# Fitting a helical minibinder to a target that is both oily and charged

How does a small protein hold on to a surface where hydrocarbon and charge sit side by side? Covering a leucine releases ordered water, but covering a glutamate removes water that something else must replace. Our target, a DUF883 domain-containing protein from Parvibaculum, poses this problem. One helical stretch mixes acidic residues with leucines, while another is rich in alanine, glycine and larger hydrophobic residues.

Here is the target: MTESGAKKTADAELKDLREEIAALKEALEEERARKAPPFSKEDVEELGDKLQDGLTDLEKQIDSNPVPSALIAFGIGFLIGRVLGK

And here is our starting minibinder, with 88 residues and three helices: SARKFLRQILKLSREYLREIKKAARGNKKAEREFRRQYLKNDREFRREMLAEMRKSKGSKAGNYKMAIIGLRFLRKNLRNLIKFIRAQ

Predicted complex (target, then binder):
């Protein structure tokens, strides 16, 4: 697979992952609403917003920078922030 | 560097697992299952990310692969969290 072809395959997989993550965000909000979960509605909504912002930032920066550190720092830091103080 | 980055992720993971323990409120079965699955996902993520960082040396294809590895980790963590909430 050429580098250009690898980018196209990766773009398709990134799109699929983004869609799955969005669906999981919605499922998380539903579970919180049904039960007395460990996280508040506000925390789950903020998690979803930060996930969307991080995914958007990833798309802007993927060609120029090592993306994994930004995404992972965002994802884990966001989860810890939601659990720790909220 | 890759080592420094992964050390930071490990530190954040330990903090996350401490907060999950508090959120479990004594439900030890849910806590142990969450921890077990999280640590499995973390080991897979670290193995794949380190291998890709060594292989790609900053190429565009490598950047996309690393992003996919990170998003797969995030997806697994969200699934694990939903399962934890359902167990409460």
């Amino acid at each position: 697979m050429t580098e250009s072809g690898a980018k196209k395959t990766a773009d398709a997989e990134l799109k699929d992952l983004r869609e799955e993550i969005a669906a999981l965000k919605e499922a998380l909000e539903e579970e919180r609403a049904r039960k007395a979960p460990p996280f508040s509605k506000e925390d789950v909504e903020e998690l979803g917003d930060k996930l969307q912002d991080g995914l958007t930032d990833l798309e802007k920066q993927i060609d120029s920078n090592p993306v994994p550190s930004a995404l992972i720092a965002f994802g884990i830091g966001f989860l810890i922030g939601r659990v720790l103080g909220k | 560097s890759a080592r420094k980055f992964l050390r930071q992720i490990l530190k954040l993971s330990r903090e996350y697992l401490r907060e999950i323990k508090k959120a479990a409120r004594g439900n030890k079965k849910a806590e142990r299952e969450f921890r077990r699955q999280y640590l499995k996902n973390d080991r897979e993520f670290r193995r794949e990310m380190l291998a890709e960082m060594r292989k790609s040396k900053g190429s565009k294809a490598g950047n996309y692969k690393m992003a996919i590895i990170g998003l797969r980790f995030l997806r697994k963590n969200l699934r694990n969290l939903i399962k934890f909430i359902r167990a409460q």

Every structure and every change in binding we discuss is computed, and none has been measured. At the start, the binder's third helix makes most of the contact. Each new design modifies the best so far, which we call the incumbent, and substitutions are always in the binder.

## 1. I9->S

We begin in the first helix with I9->S, and expected binding is about the same. The isoleucine has no consistent partner, and the serine only grazes target I72, so there seems little to lose or gain. The starting design remains the incumbent.

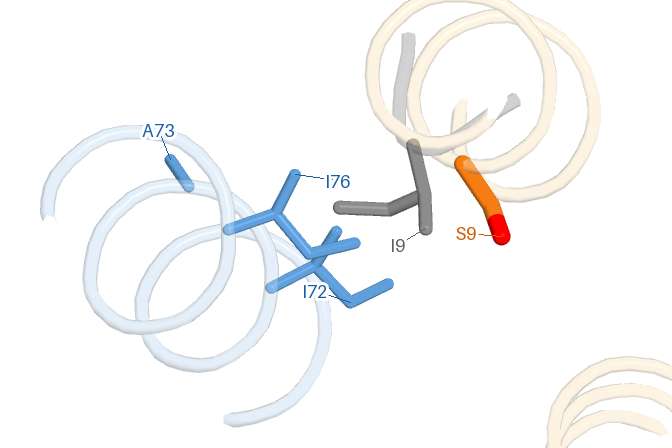
I9->S near target I72, A73 and I76, with the old side chain gray, the new one orange and target residues blue. Each close-up shows one of several predicted models, with close polar atoms joined by dashes; the text follows the consensus of the predictions, so the two can differ.

## 2. M66->W and L81->I

With M66->W and L81->I together in the third helix, the design is expected to be a far weaker binder. Beforehand, M66 rests on target P68, and L81 on target L28 and F39. Afterward, the binder cannot be placed reliably. Tryptophan adds bulk and isoleucine branches close to the backbone, so either might spoil the fit. We keep neither.

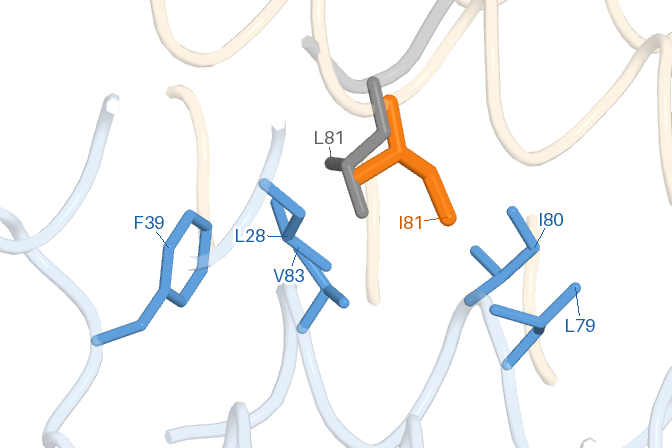
L81->I with target L28, F39, L79, I80 and V83.

## 3. G70->I and F73->Y

Next come G70->I and F73->Y in the same helix, and we expect a stronger binder. Glycine makes no lasting contact, whereas isoleucine reaches target V67, A70 and F74. Position 73 has no regular partner with either ring, and binder N63 gains a hydrogen bond to the backbone of target S64. Covering that hydrophobic patch is a plausible explanation, but the substitutions are not tested separately. Both enter the incumbent.

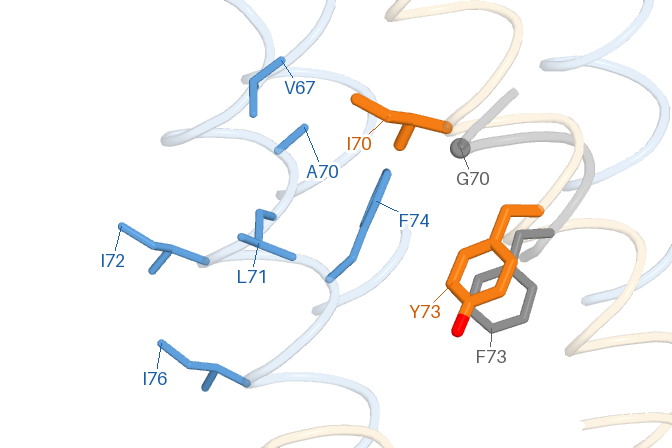
G70->I and F73->Y with target residues including V67, A70 and F74.

## 4. N77->Q

N77->Q leaves predicted binding essentially unchanged. This third-helix amide grows by one methylene group, but at neither length does it engage the target consistently. We keep asparagine.

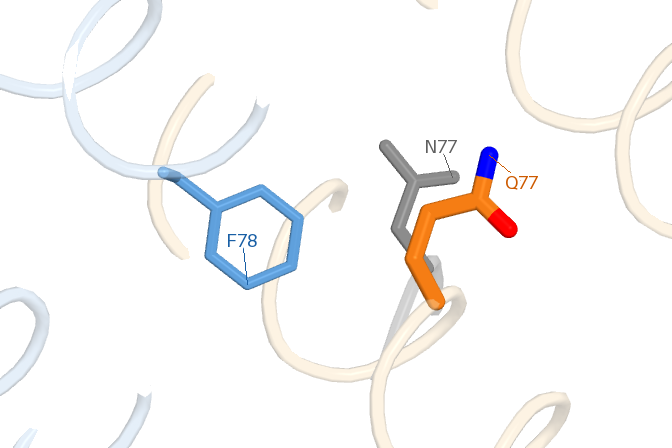
N77->Q with target F78.

## 5. K65->A

The design carrying K65->A is expected to be neither a stronger nor a weaker binder. Here, early in the third helix, both lysine and alanine lack a stable contact, which may be why the charge is dispensable. The incumbent stands.

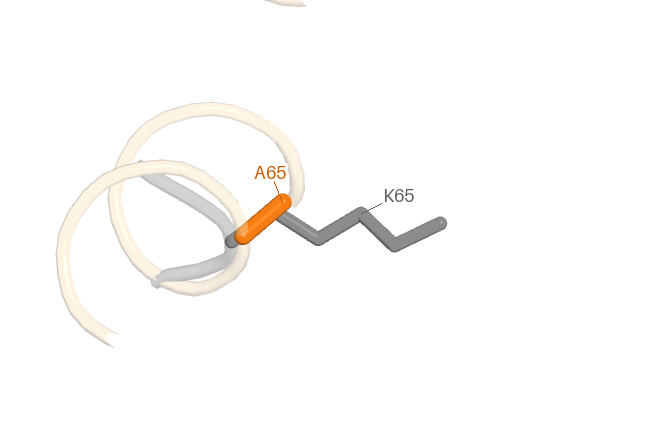
K65->A, with no target residue near enough to be drawn.

## 6. L81->K

Now take L81->K, which is expected to give a much weaker binder. The leucine, late in the third helix, lies against target L28; with lysine, no dependable arrangement of the complex emerges. A likely reason is the cost of bringing a charge into a hydrophobic contact, although we have no new contacts to inspect. Leucine stays.

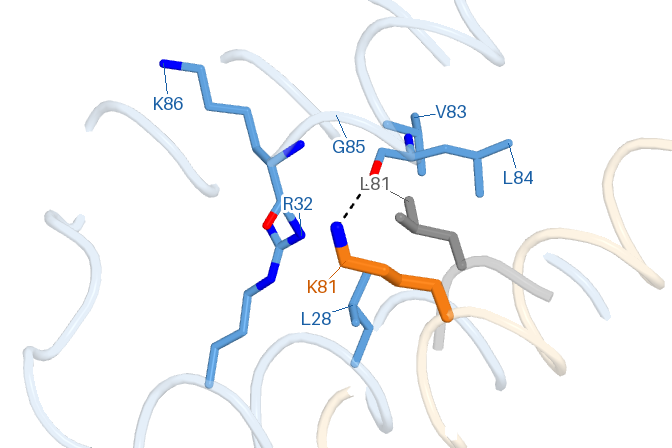
L81->K with target residues including L28, R32, V83 and L84.

## 7. A67->G

A67->G yields a design that is expected to be a stronger binder. Alanine, in the third helix, sits against target L58 and I62, while glycine only brushes target I62 and P66, and the whole binder shifts.

Binder E19 now meets target F78, binder R25 hydrogen-bonds to the backbone of target L84, and binder N63 leans on target D63. In exchange, binder Y64, I68 and L71 let go of target L14, E13 and I21, respectively. Glycine usually costs helix stability, but removing the methyl group may let the partners settle into a better overall fit. This becomes the incumbent.

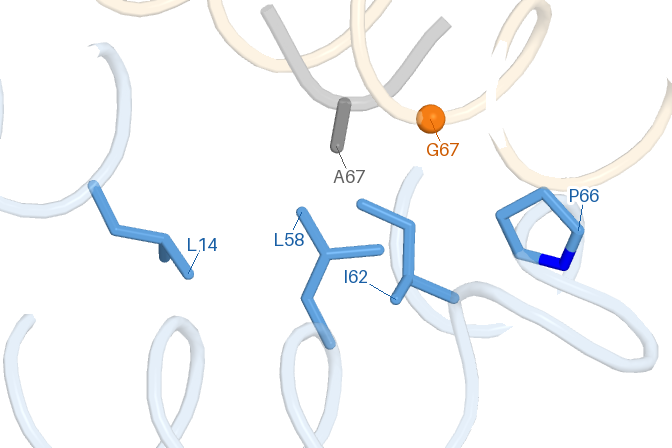
A67->G with target L14, L58, I62 and P66.

## 8. R86->Q

At the end of the third helix, R86->Q makes for what we expect to be a weaker binder. Arginine forms a salt bridge with target E30, while the shorter, neutral glutamine finds no regular partner. Far away, binder I9 also loses contact with target L71. The charge pair probably helps secure this end of the helix, and we retain it.

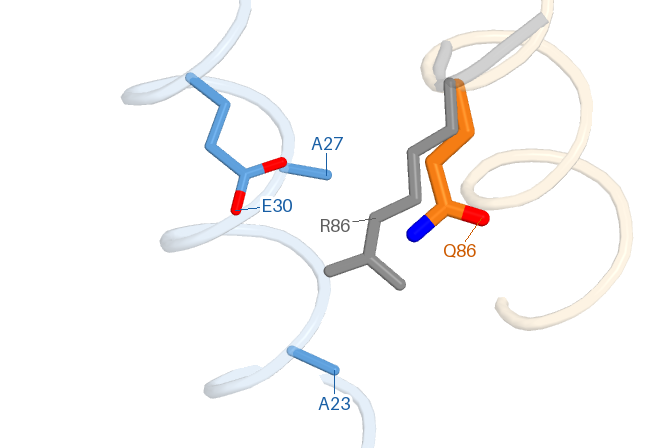
R86->Q with target A23, A27 and E30.

## 9. E19->I and Y64->D

Combining E19->I in the first helix with Y64->D in the third, we expect a far weaker binder. In the incumbent, E19 lies along target F78, G81 and R82, and Y64 nestles among target E3, A6, K7, I62 and D63.

The new design docks differently. Its isoleucine meets target F39, D43 and L47, while its aspartate touches target L14 and sits near the like charge of target D11. Losing the ring's broad surface and adding repulsion could both hurt, but so could the change at position 19. We discard the pair.

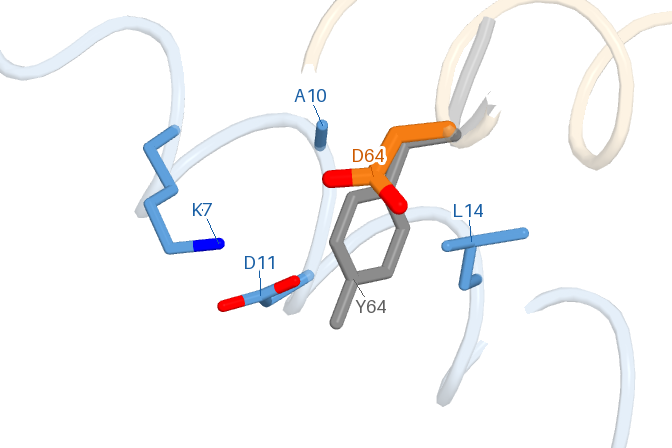
Y64->D with target K7, A10, D11 and L14, the old binder overlaid on the new pose.

## 10. L71->S

In the middle of the third helix, L71->S is expected to produce a stronger binder. Leucine contacts target A10, E13, L14, L17 and L58, and serine keeps only E13, so local packing does not explain the gain.

The neighboring charges do rearrange. Binder R75 moves its salt bridge from target E13 to E20 and lies against target D16 and E20, while binder R79 loses its bridge to E20. Perhaps a small polar residue suits this acidic stretch and makes room for that arrangement. We carry serine forward.

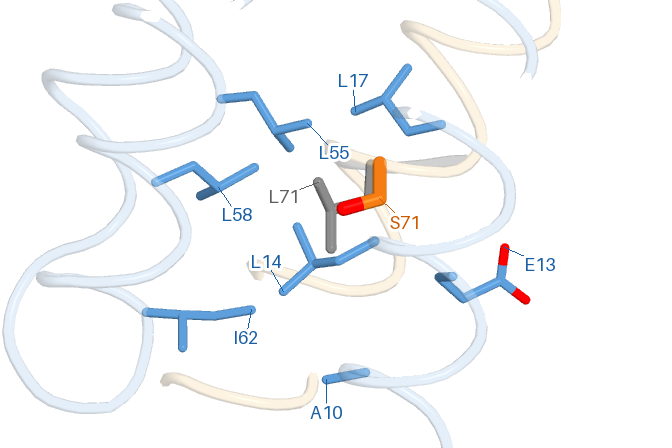
L71->S with target residues including A10, E13, L14, L17 and L58.

## 11. G67->M

With G67->M, the expectation is a weaker binder. Where glycine skims target I62 and P66, methionine presses against target A10, L14, L58 and I62, and binder R79 regains its salt bridge with target E20. More contact, then, need not mean a better design. Since glycine is also preferred to alanine, we can infer that a side chain here interferes with how the helices come together. Glycine stays.

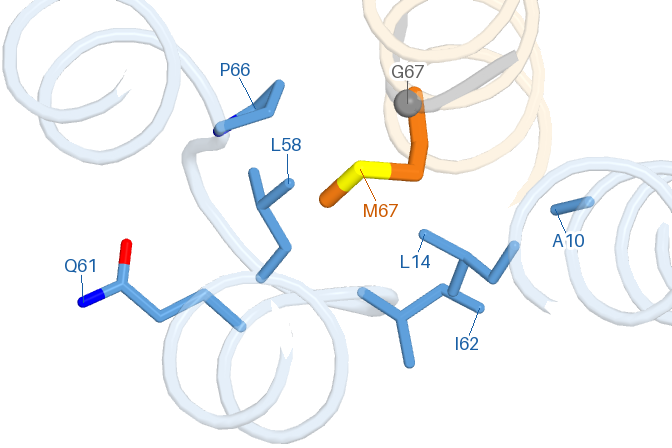
G67->M with target A10, L14, L58, Q61, I62 and P66.

## 12. R79->K

After R79->K, the design is expected to bind about as well as the incumbent. Both side chains reach from the third helix to target E20, and lysine adds a salt bridge there. Such a pair may only just repay the cost of shedding water. We keep arginine.

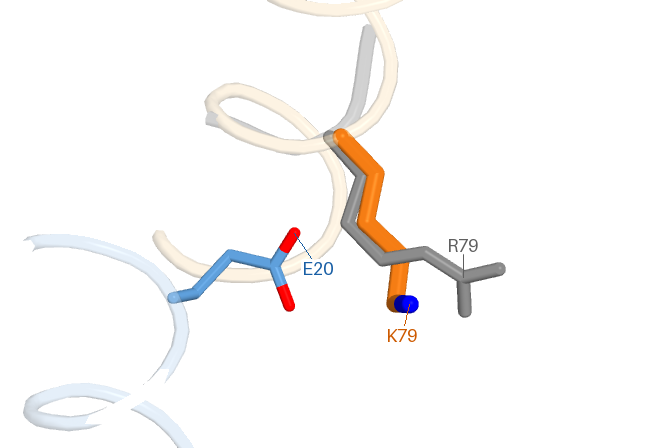
R79->K with target E20.

## 13. N63->E

Near the start of the third helix, N63->E gives what is expected to be a much weaker binder. Asparagine hydrogen-bonds to the backbone of target D63 and S64 and fits against those loop residues and target P66. Glutamate holds none of these contacts.

The binder shifts, and its F5, I9 and E15 lose target A70, F74 and F78, respectively, though its R79 gains a salt bridge to target E20. An amide can donate hydrogen bonds to backbone carbonyls and a carboxylate cannot, so we have probably removed an anchor. Asparagine remains.

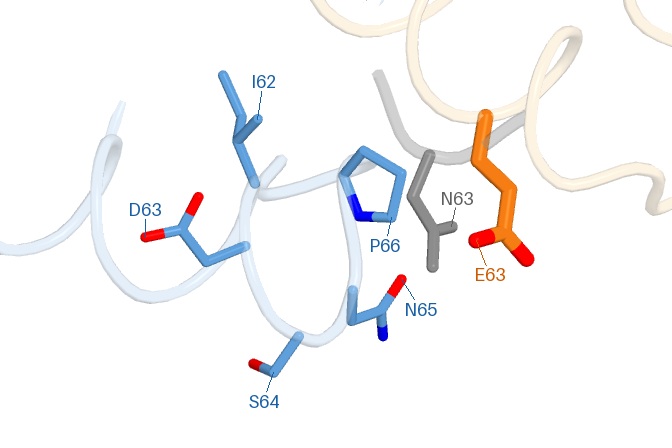
N63->E with target I62, D63, S64, N65 and P66.

## 14. L74->M

We expect no appreciable change in binding from L74->M. Either third-helix residue touches target L17 and A73, suggesting that this spot accepts a branched or a flexible hydrophobic chain of similar size. The incumbent keeps leucine.

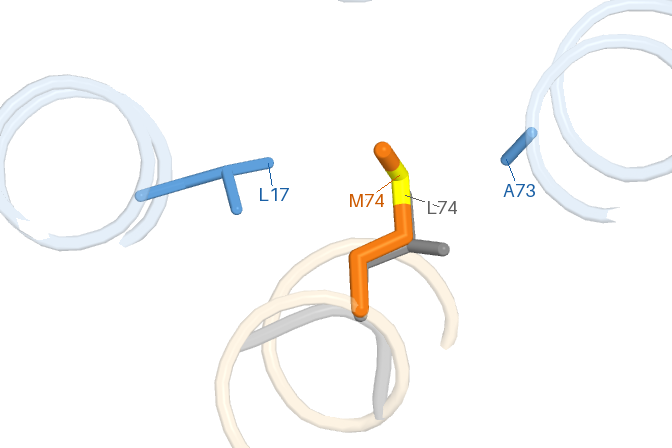
L74->M with target L17 and A73.

## 15. M66->I

M66->I is expected to give a binder of comparable strength. Isoleucine rests on target P66 just as methionine does, and the proline ring seems to accept either nonpolar partner. We stay with methionine.

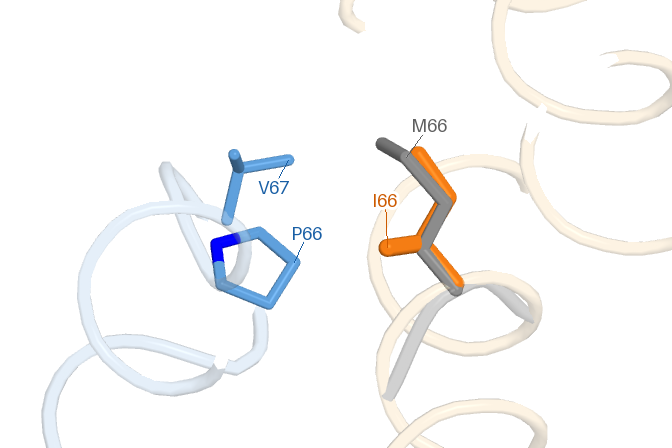
M66->I with target P66 and V67.

## 16. G67->M and I82->R

Pair G67->M with I82->R, also in the third helix, and the design is expected to be a weaker binder. Methionine replaces glycine's light touch with packing against target A10, L14, L58, Q61, I62 and P66. Arginine preserves isoleucine's contacts with target A23, L24 and A27 and adds a salt bridge to target E20.

Meanwhile, binder R75 switches its bridge from target E20 to E13, and binder N63 loses its hold on target D63. G67->M is unfavorable alone, so we can say only that arginine does not rescue it. Neither is kept.

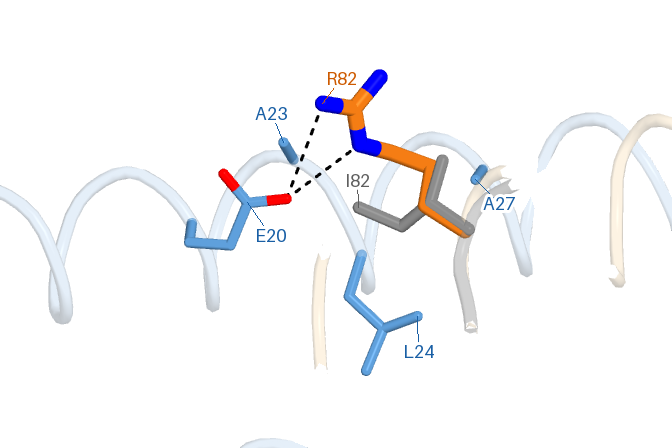
I82->R with target E20, A23, L24 and A27.

## 17. L78->H

For L78->H, we expect a weaker binder. Leucine, in the third helix, fits against target E20 and I21, whereas histidine contacts target L24 instead. Binder R75 also trades its salt bridge with target E20 for bridges with target E13 and D16. The polar ring is probably a poorer match for this aliphatic patch, and we keep leucine.

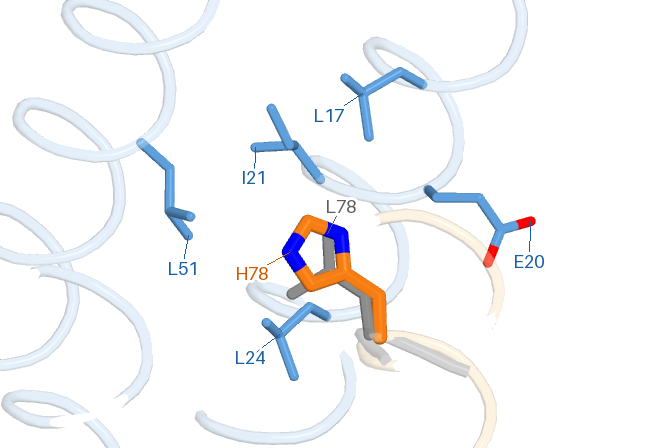
L78->H with target L17, E20, I21, L24 and L51.

## 18. I9->V

Back in the first helix, I9->V leaves expected binding about level. By now isoleucine touches target L71 and F74, and the shorter valine retains only F74. The reach to target L71 appears dispensable here, and the incumbent is unchanged.

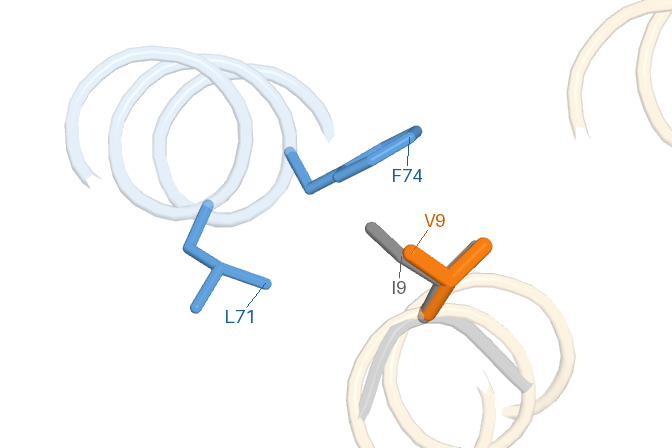
I9->V with target L71 and F74.

## What this target wants from a binder

The best overall is design 10, which carries A67->G, G70->I, L71->S and F73->Y. It is expected to be a far stronger binder than the start, and its interface is predicted with confidence.

Here is its sequence: SARKFLRQILKLSREYLREIKKAARGNKKAEREFRRQYLKNDREFRREMLAEMRKSKGSKAGNYKMGIIISRYLRKNLRNLIKFIRAQ

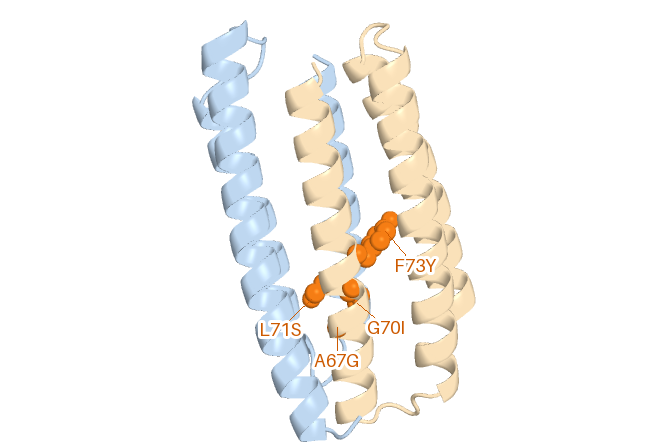
The whole final complex, with the target pale blue, the binder pale orange and side chains that differ from the start as orange spheres.

The predictions favor a binder whose third helix carries the interface, while F5, I9, L12 and E19 of its first helix cover the target's hydrophobic helix. At the near end of the third helix, they favor an amide at binder N63 to hold the target's loop backbone. The binder's aromatic Y64 and hydrophobic I70 also look valuable, though each is tested only alongside another substitution. Small residues are preferred at two binder positions: glycine over alanine or methionine at 67, and serine over leucine at 71.

Farther along the binder, leucine or methionine serves at 74, and leucine is favored at 78 and 81, the latter finally lying against target L24, I80 and L84. Positive charges flank this strip. Binder R86 pairs with target E30, and binder R72 and R75, never themselves substituted, pair with target E13 and E20. Conservative changes are tolerated at binder positions 9, 66, 77 and 79.

The predictions argue against an acid at binder position 63, bulk at 67, histidine at 78, lysine at 81 and loss of the charge at 86. They favor nonpolar side chains against the target's hydrophobic patches, basic ones beside its acids, and enough room for the helices to settle together.